# A minibinder against ATP phosphoribosyltransferase

The starting design was a 92-residue minibinder that paired its first strand with a strand of the target, ATP phosphoribosyltransferase from Pseudomonadota. Its first two helices lay across the target's β-sheet. All structures and all gains, losses and ties described here were computed, not measured.

Target: MLARRIQSVQQAQERKYIVFHAPKSALERIAQKLPGAESPTILPLPGSSDKVAVHVVSSERVFWNTLETIQELGASSILVLPIEKMLE

Starting design: SRVYVEAPGISADLAEEILKDLKNGGKPSPEVKAFLAASDAIMAIAEKAAKENKELVFTEKDVKEILKKNGQPPFPEVIDAFKGARVIVLNN

Backbone model:
Amino acid sequence: MLARRIQSVQQAQERKYIVFHAPKSALERIAQKLPGAESPTILPLPGSSDKVAVHVVSSERVFWNTLETIQELGASSILVLPIEKMLE
Amino acid sequence: SRVYVEAPGISADLAEEILKDLKNGGKPSPEVKAFLAASDAIMAIAEKAAKENKELVFTEKDVKEILKKNGQPPFPEVIDAFKGARVIVLNN
């Protein structure tokens, strides 16, 4: 029981689904700065000619360590969703 | 201005489905489409609230209405992902 709860909490804190808005002009540089091996998913924002939505899975700690850098590149409007543990 | 939206979270199964659908460039499932529509609308509403220097919490009713307004079914996992989401305003 206890060990299972600890593992579940650690897994939930390790991975977050993160969405942010960024200028199209900064996409390549932002993608190079994001942690992890996977390229982020880029979706258009129909109401904006200049910006896109960026979807990425990352640990919250790793993302926050890079947050200042991607904000300097123009990232804004951040949505964070914890990824729930599969068991509990 | 910058705005954070802290949502309650999504299931691992839904997160994997979203990533699979989006990374493959494939046709998203109806549930993933609803998630994307809710995400976009919630962020747009949050950006507007931030310009008015307002903090906001999305209720279950709010998420259901957002899905309806965007022509999406009220998938329970999508509603659960966003009900209770909180807008936090940074830099006025």

Binder Val3, Val5 and Ala7 formed backbone hydrogen bonds with target Ile78 and Val80, and binder Ile10 continued the pairing with target Pro82 and Glu84. Each trial altered the incumbent, the best design up to that point.

## Strand 1, its loop and the flanking helices

Trial 1 made the change G9S at a loop glycine that only grazed target Leu81 and Pro82. The change was predicted to leave the binder about as potent as the incumbent, and was not kept. Serine brushed the same residues, apparently adding little.

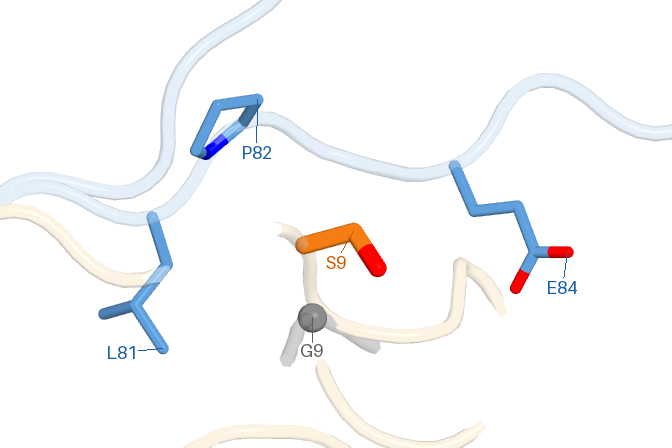
G9S beside target Leu81, Pro82 and Glu84, with the old side chain gray, the new one orange and target residues blue. The close-ups each come from a single predicted structure, whose polar contacts are dashed; the text follows the consensus of the predictions, so the two can differ.

Trial 2, V5Y, replaced a strand valine that paired with target Ile78 and Val80 and rested against Leu79. The mutant looked like a large step backward in predicted binding. It could not be placed reliably on the target, perhaps because a ring does not fit beside the paired backbones.

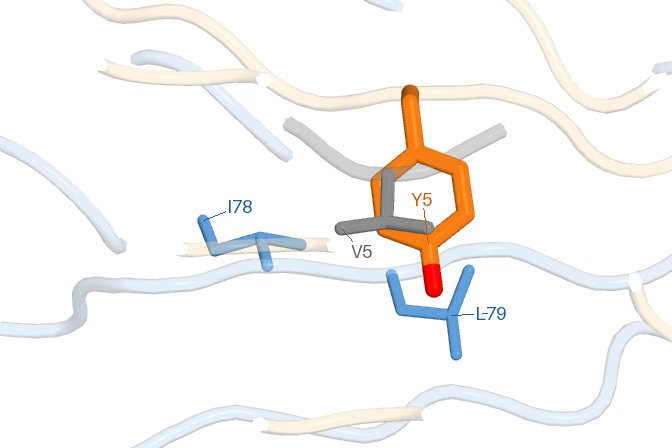
V5Y with target Ile78 and Leu79.

Trial 3, K23L, replaced a helix 1 lysine that formed a salt bridge with target Glu38. Under this change, the modelled interface became weaker. Leucine only skimmed target Thr41, and losing the charge pair was a likely cause.

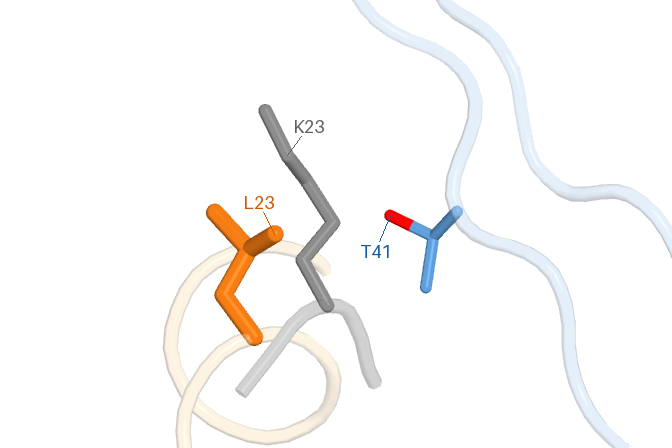
K23L near target Thr41, with the old binder superposed on the new pose.

Trial 4, A7L, enlarged a strand alanine that hydrogen-bonded to the backbone of target Val80 and contacted Leu81. Following the change, the target was predicted to be bound far worse than by the incumbent. No dependable pose emerged, suggesting little room for a larger side chain.

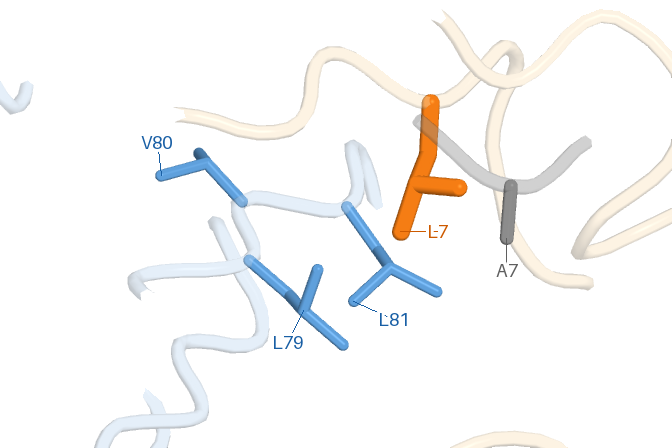
A7L with target Leu79, Val80 and Leu81.

Trial 5, M43Y, replaced a helix 2 methionine lying against target Val19, Phe20, His21, Ser77 and Leu79. The change was expected to make the binder less potent. Tyrosine retained only Ser77, and binder Glu47 lost its hydrogen bonds to target His21 and Ser77. The rigid ring probably could not settle where the flexible methionine had.

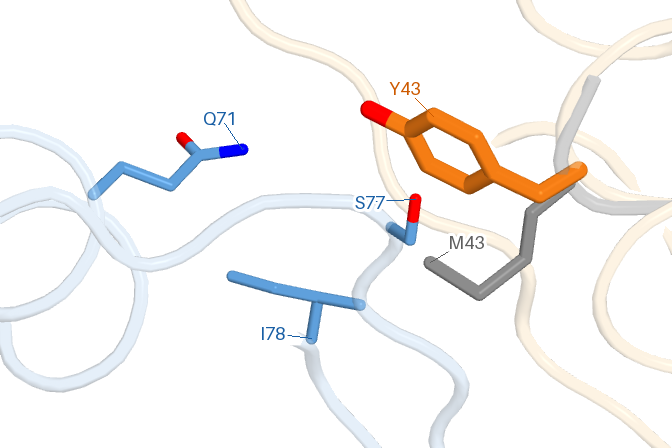
M43Y with target Gln71, Ser77 and Ile78, with the old binder superposed on the new pose.

## Strand 3 and helix 2

Trial 6, L90Q, replaced a strand 3 leucine with no steady target contact. In the predictions the mutant looked like an improvement, and it became the incumbent. Glutamine hydrogen-bonded to target Gln71, so a polar group may suit this edge of the interface, although contacts also shifted elsewhere.

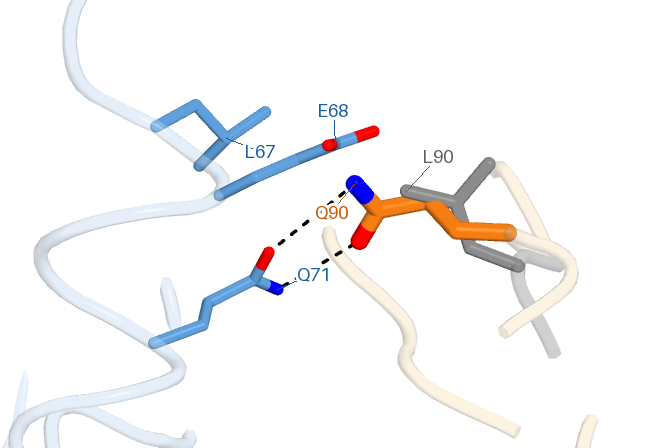
L90Q with target Leu67, Glu68 and Gln71, with the old binder superposed on the new pose.

Trial 7, F35I, replaced a helix 2 phenylalanine that contacted target Leu81. The computed interface became neither stronger nor weaker, and the incumbent stood. Isoleucine leaned on target Tyr17 instead, apparently trading one hydrophobic contact for a comparable one.

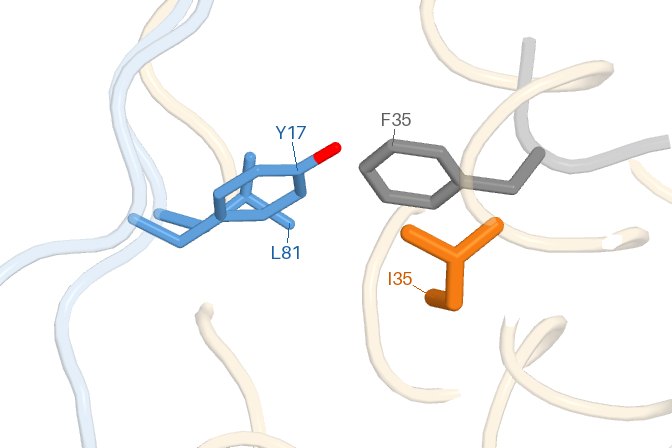
F35I with target Tyr17 and Leu81.

Trial 8, M43H, returned to the methionine, which now touched target Ser77, Ile78 and Leu79. The target was predicted to be bound worse than by the incumbent. Histidine reached target Val19, His21, Ser77 and Leu79 and hydrogen-bonded to the Ser77 backbone, while binder Gln90 lost its bond to target Gln71. Burying a polar ring against a partly hydrophobic patch may have cost more than the new bond repaid.

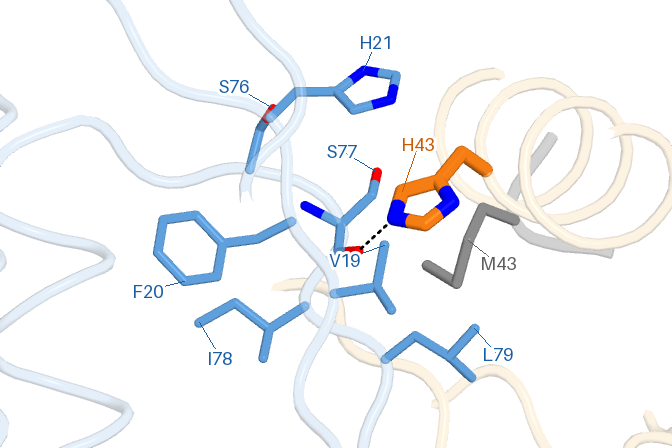
M43H with target Val19, Phe20, His21, Ser77 and Leu79.

Trial 9, L36N, replaced a helix 2 leucine that made only glancing contact with target His55. The change was predicted to render the binder far less potent. Asparagine lightly touched target Leu43 and His55, and the Gln90 bond was again absent. These contacts hardly explained so large a loss, though asparagine favors helices less than leucine and may have unsettled the binder itself.

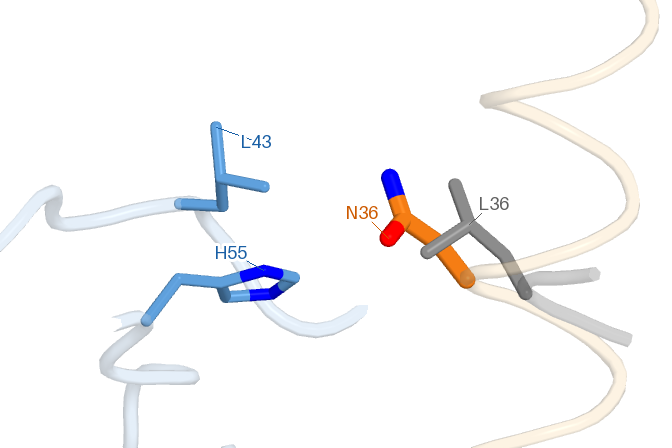
L36N with target Leu43 and His55.

## Side chains along the target's 78–84 segment

Trial 10, V5A, shortened the valine that paired with target Ile78 and Val80 and touched Leu79. The mutant looked like a step backward in computed binding. Alanine kept the backbone bonds but no longer reached Leu79, suggesting that the side-chain contact mattered too.

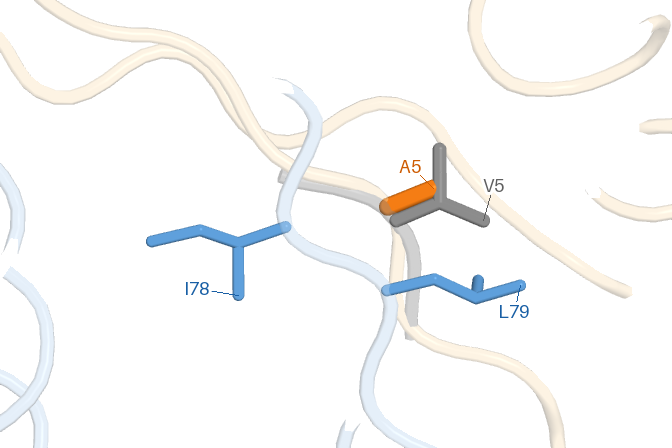
V5A with target Ile78 and Leu79.

Trial 11, V5I, lengthened the same valine beside target Leu79. The modelled interface was about as strong as before, and valine stayed. Isoleucine, also β-branched, preserved both the pairing and the Leu79 contact. The binder's Gln90 bond disappeared here as well, so its loss did not always bring a penalty.

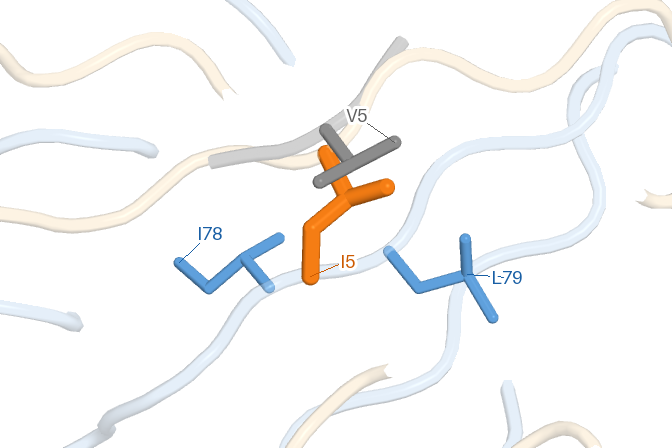
V5I with target Ile78 and Leu79.

Trial 12, I10V, trimmed a loop isoleucine that lay against target Leu81 and Ile83 and paired with Pro82 and Glu84. Following the change, predicted binding was worse than the incumbent's. Valine kept all these partners, so its contacts gave no clear explanation. It may have filled the space less fully, and binder Ala15 also lost touch with target Tyr17.

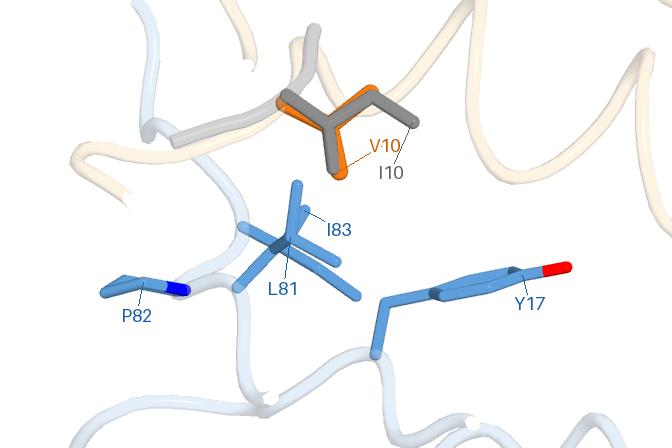
I10V with target Tyr17, Leu81, Pro82 and Ile83.

Trial 13, M43L, again replaced the methionine touching target Ser77, Ile78 and Leu79. The change was predicted to make the binder more potent, and was carried forward. Leucine contacted target Val19, Phe20, His21, Ile78 and Leu79, while binder Asp40 gained a hydrogen bond to target His21 and contact with Leu45. A compact aliphatic group seemed to fit this patch better than methionine or either ring.

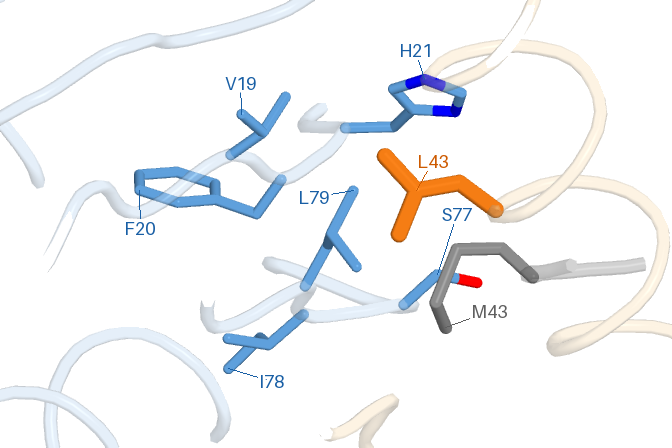
M43L with target Val19, Phe20, His21, Ile78 and Leu79.

Trial 14, I10Y, replaced the loop isoleucine, now against target Tyr17 and still paired with Pro82 and Glu84. The mutant looked like a major setback in the predictions. Tyrosine touched target Leu81 but lost the Tyr17 contact and the backbone bonds, as though its bulk had pushed the loop away.

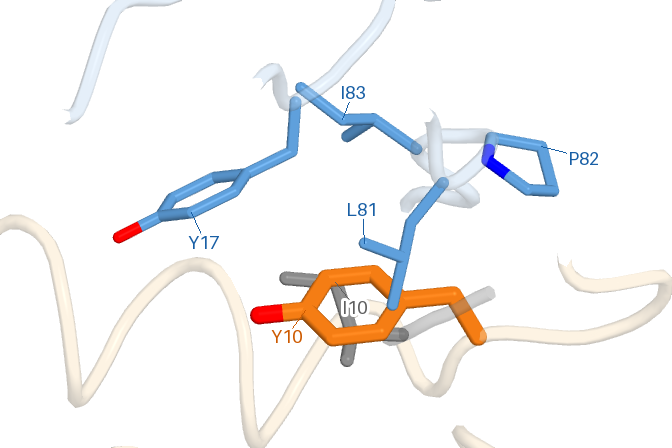
I10Y with target Tyr17, Leu81, Pro82 and Ile83.

## Loops, helix 1 and strand 1

Trial 15 combined G9S and P73K, both in loops. The glycine had grazed target Leu81 and Pro82, and the proline had no steady target contact. Under the pair, the computed interface became stronger, and both changes were kept. Binder Ser9 now hydrogen-bonded to target Glu84, while Lys73 made no lasting contact. G9S alone had been neutral in an earlier background and P73K was never tried alone, so neither could be given the credit.

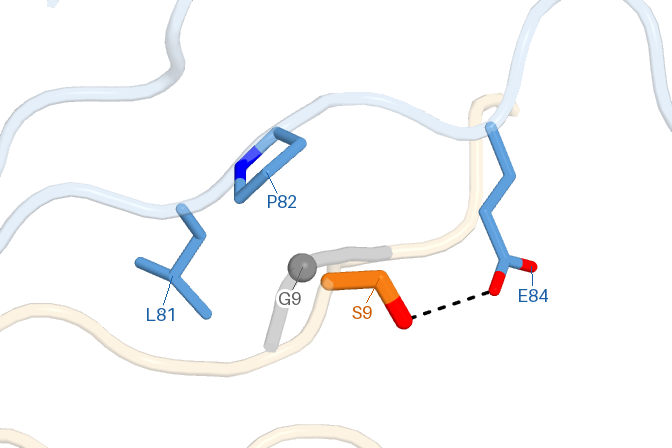
G9S with target Leu81, Pro82 and Glu84.

Trial 16, E16K, reversed the charge of a helix 1 residue with no steady target contact. The target was predicted to be bound about as well as by the incumbent, which stood. Lysine also found no partner, probably explaining the indifference.

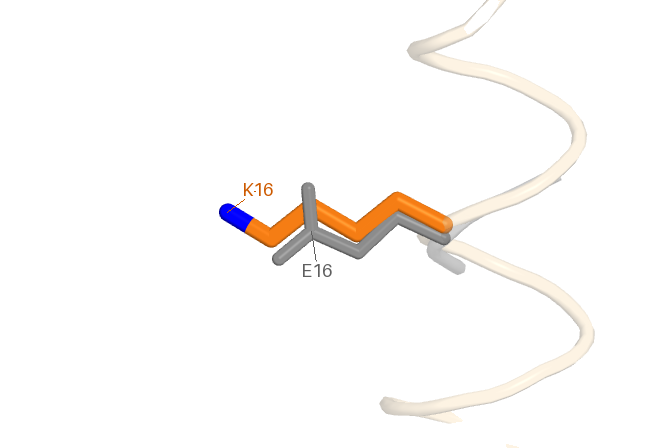
E16K, with no target residue close enough to be drawn.

Trial 17, A7P, replaced the alanine that paired with target Val80 and touched Leu81. The change was expected to leave the binder far less potent. No reliable complex was obtained. Proline lacks an amide hydrogen and constrains the backbone, and either property could have broken the strand pairing.

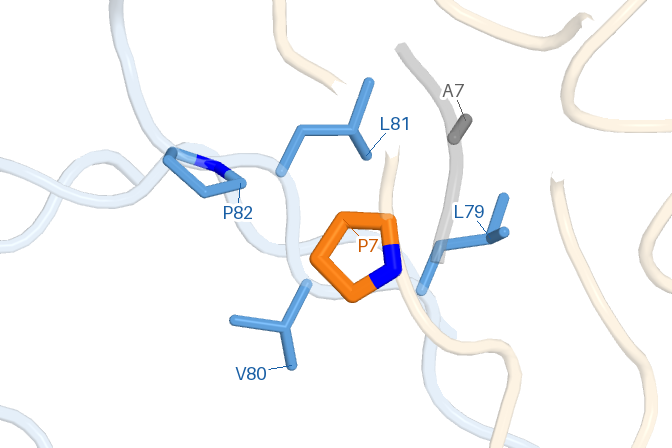
A7P with target Leu79, Val80, Leu81 and Pro82.

## The resulting interface

The best design carried G9S, M43L, P73K and L90Q. It was predicted to bind far better than the starting design, with a confidently modelled interface.

Final design: SRVYVEAPSISADLAEEILKDLKNGGKPSPEVKAFLAASDAILAIAEKAAKENKELVFTEKDVKEILKKNGQKPFPEVIDAFKGARVIVQNN

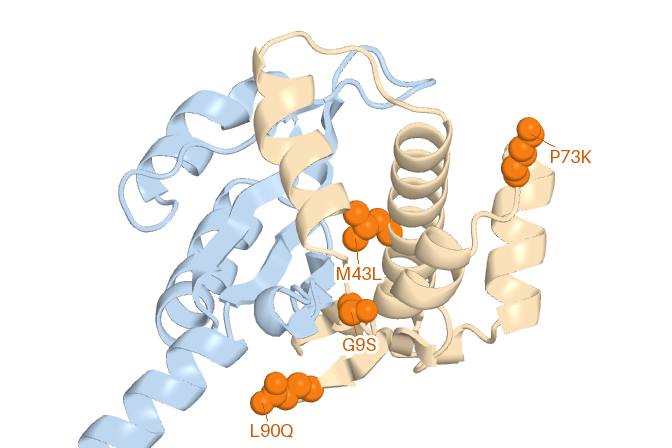
The whole final complex, with the target pale blue, the binder pale orange and side chains that differ from the start as orange spheres.

The predictions favored an intact backbone pairing from binder positions 5, 7 and 10 to target Ile78, Val80, Pro82 and Glu84. Side-chain size mattered along this stretch: valine or isoleucine at 5, a small alanine at 7 and isoleucine at 10.

Over the target's sheet, they favored hydrophobic side chains, with leucine at binder positions 43 and 36 and either phenylalanine or isoleucine at 35. Around that core they favored polar residues. Binder Lys23 ended up hydrogen-bonded to target Ser39 rather than paired with Glu38, and glutamine was preferred at 90, although its bond to target Gln71 did not persist. Ser9 and Lys73 were favored only as a pair, in the background where they were tried.

The changes to avoid, by these predictions, were bulky residues at binder positions 5, 7 and 10, shortening at 5 or 10, proline at 7, tyrosine or histidine at 43, asparagine at 36 and leucine at 23.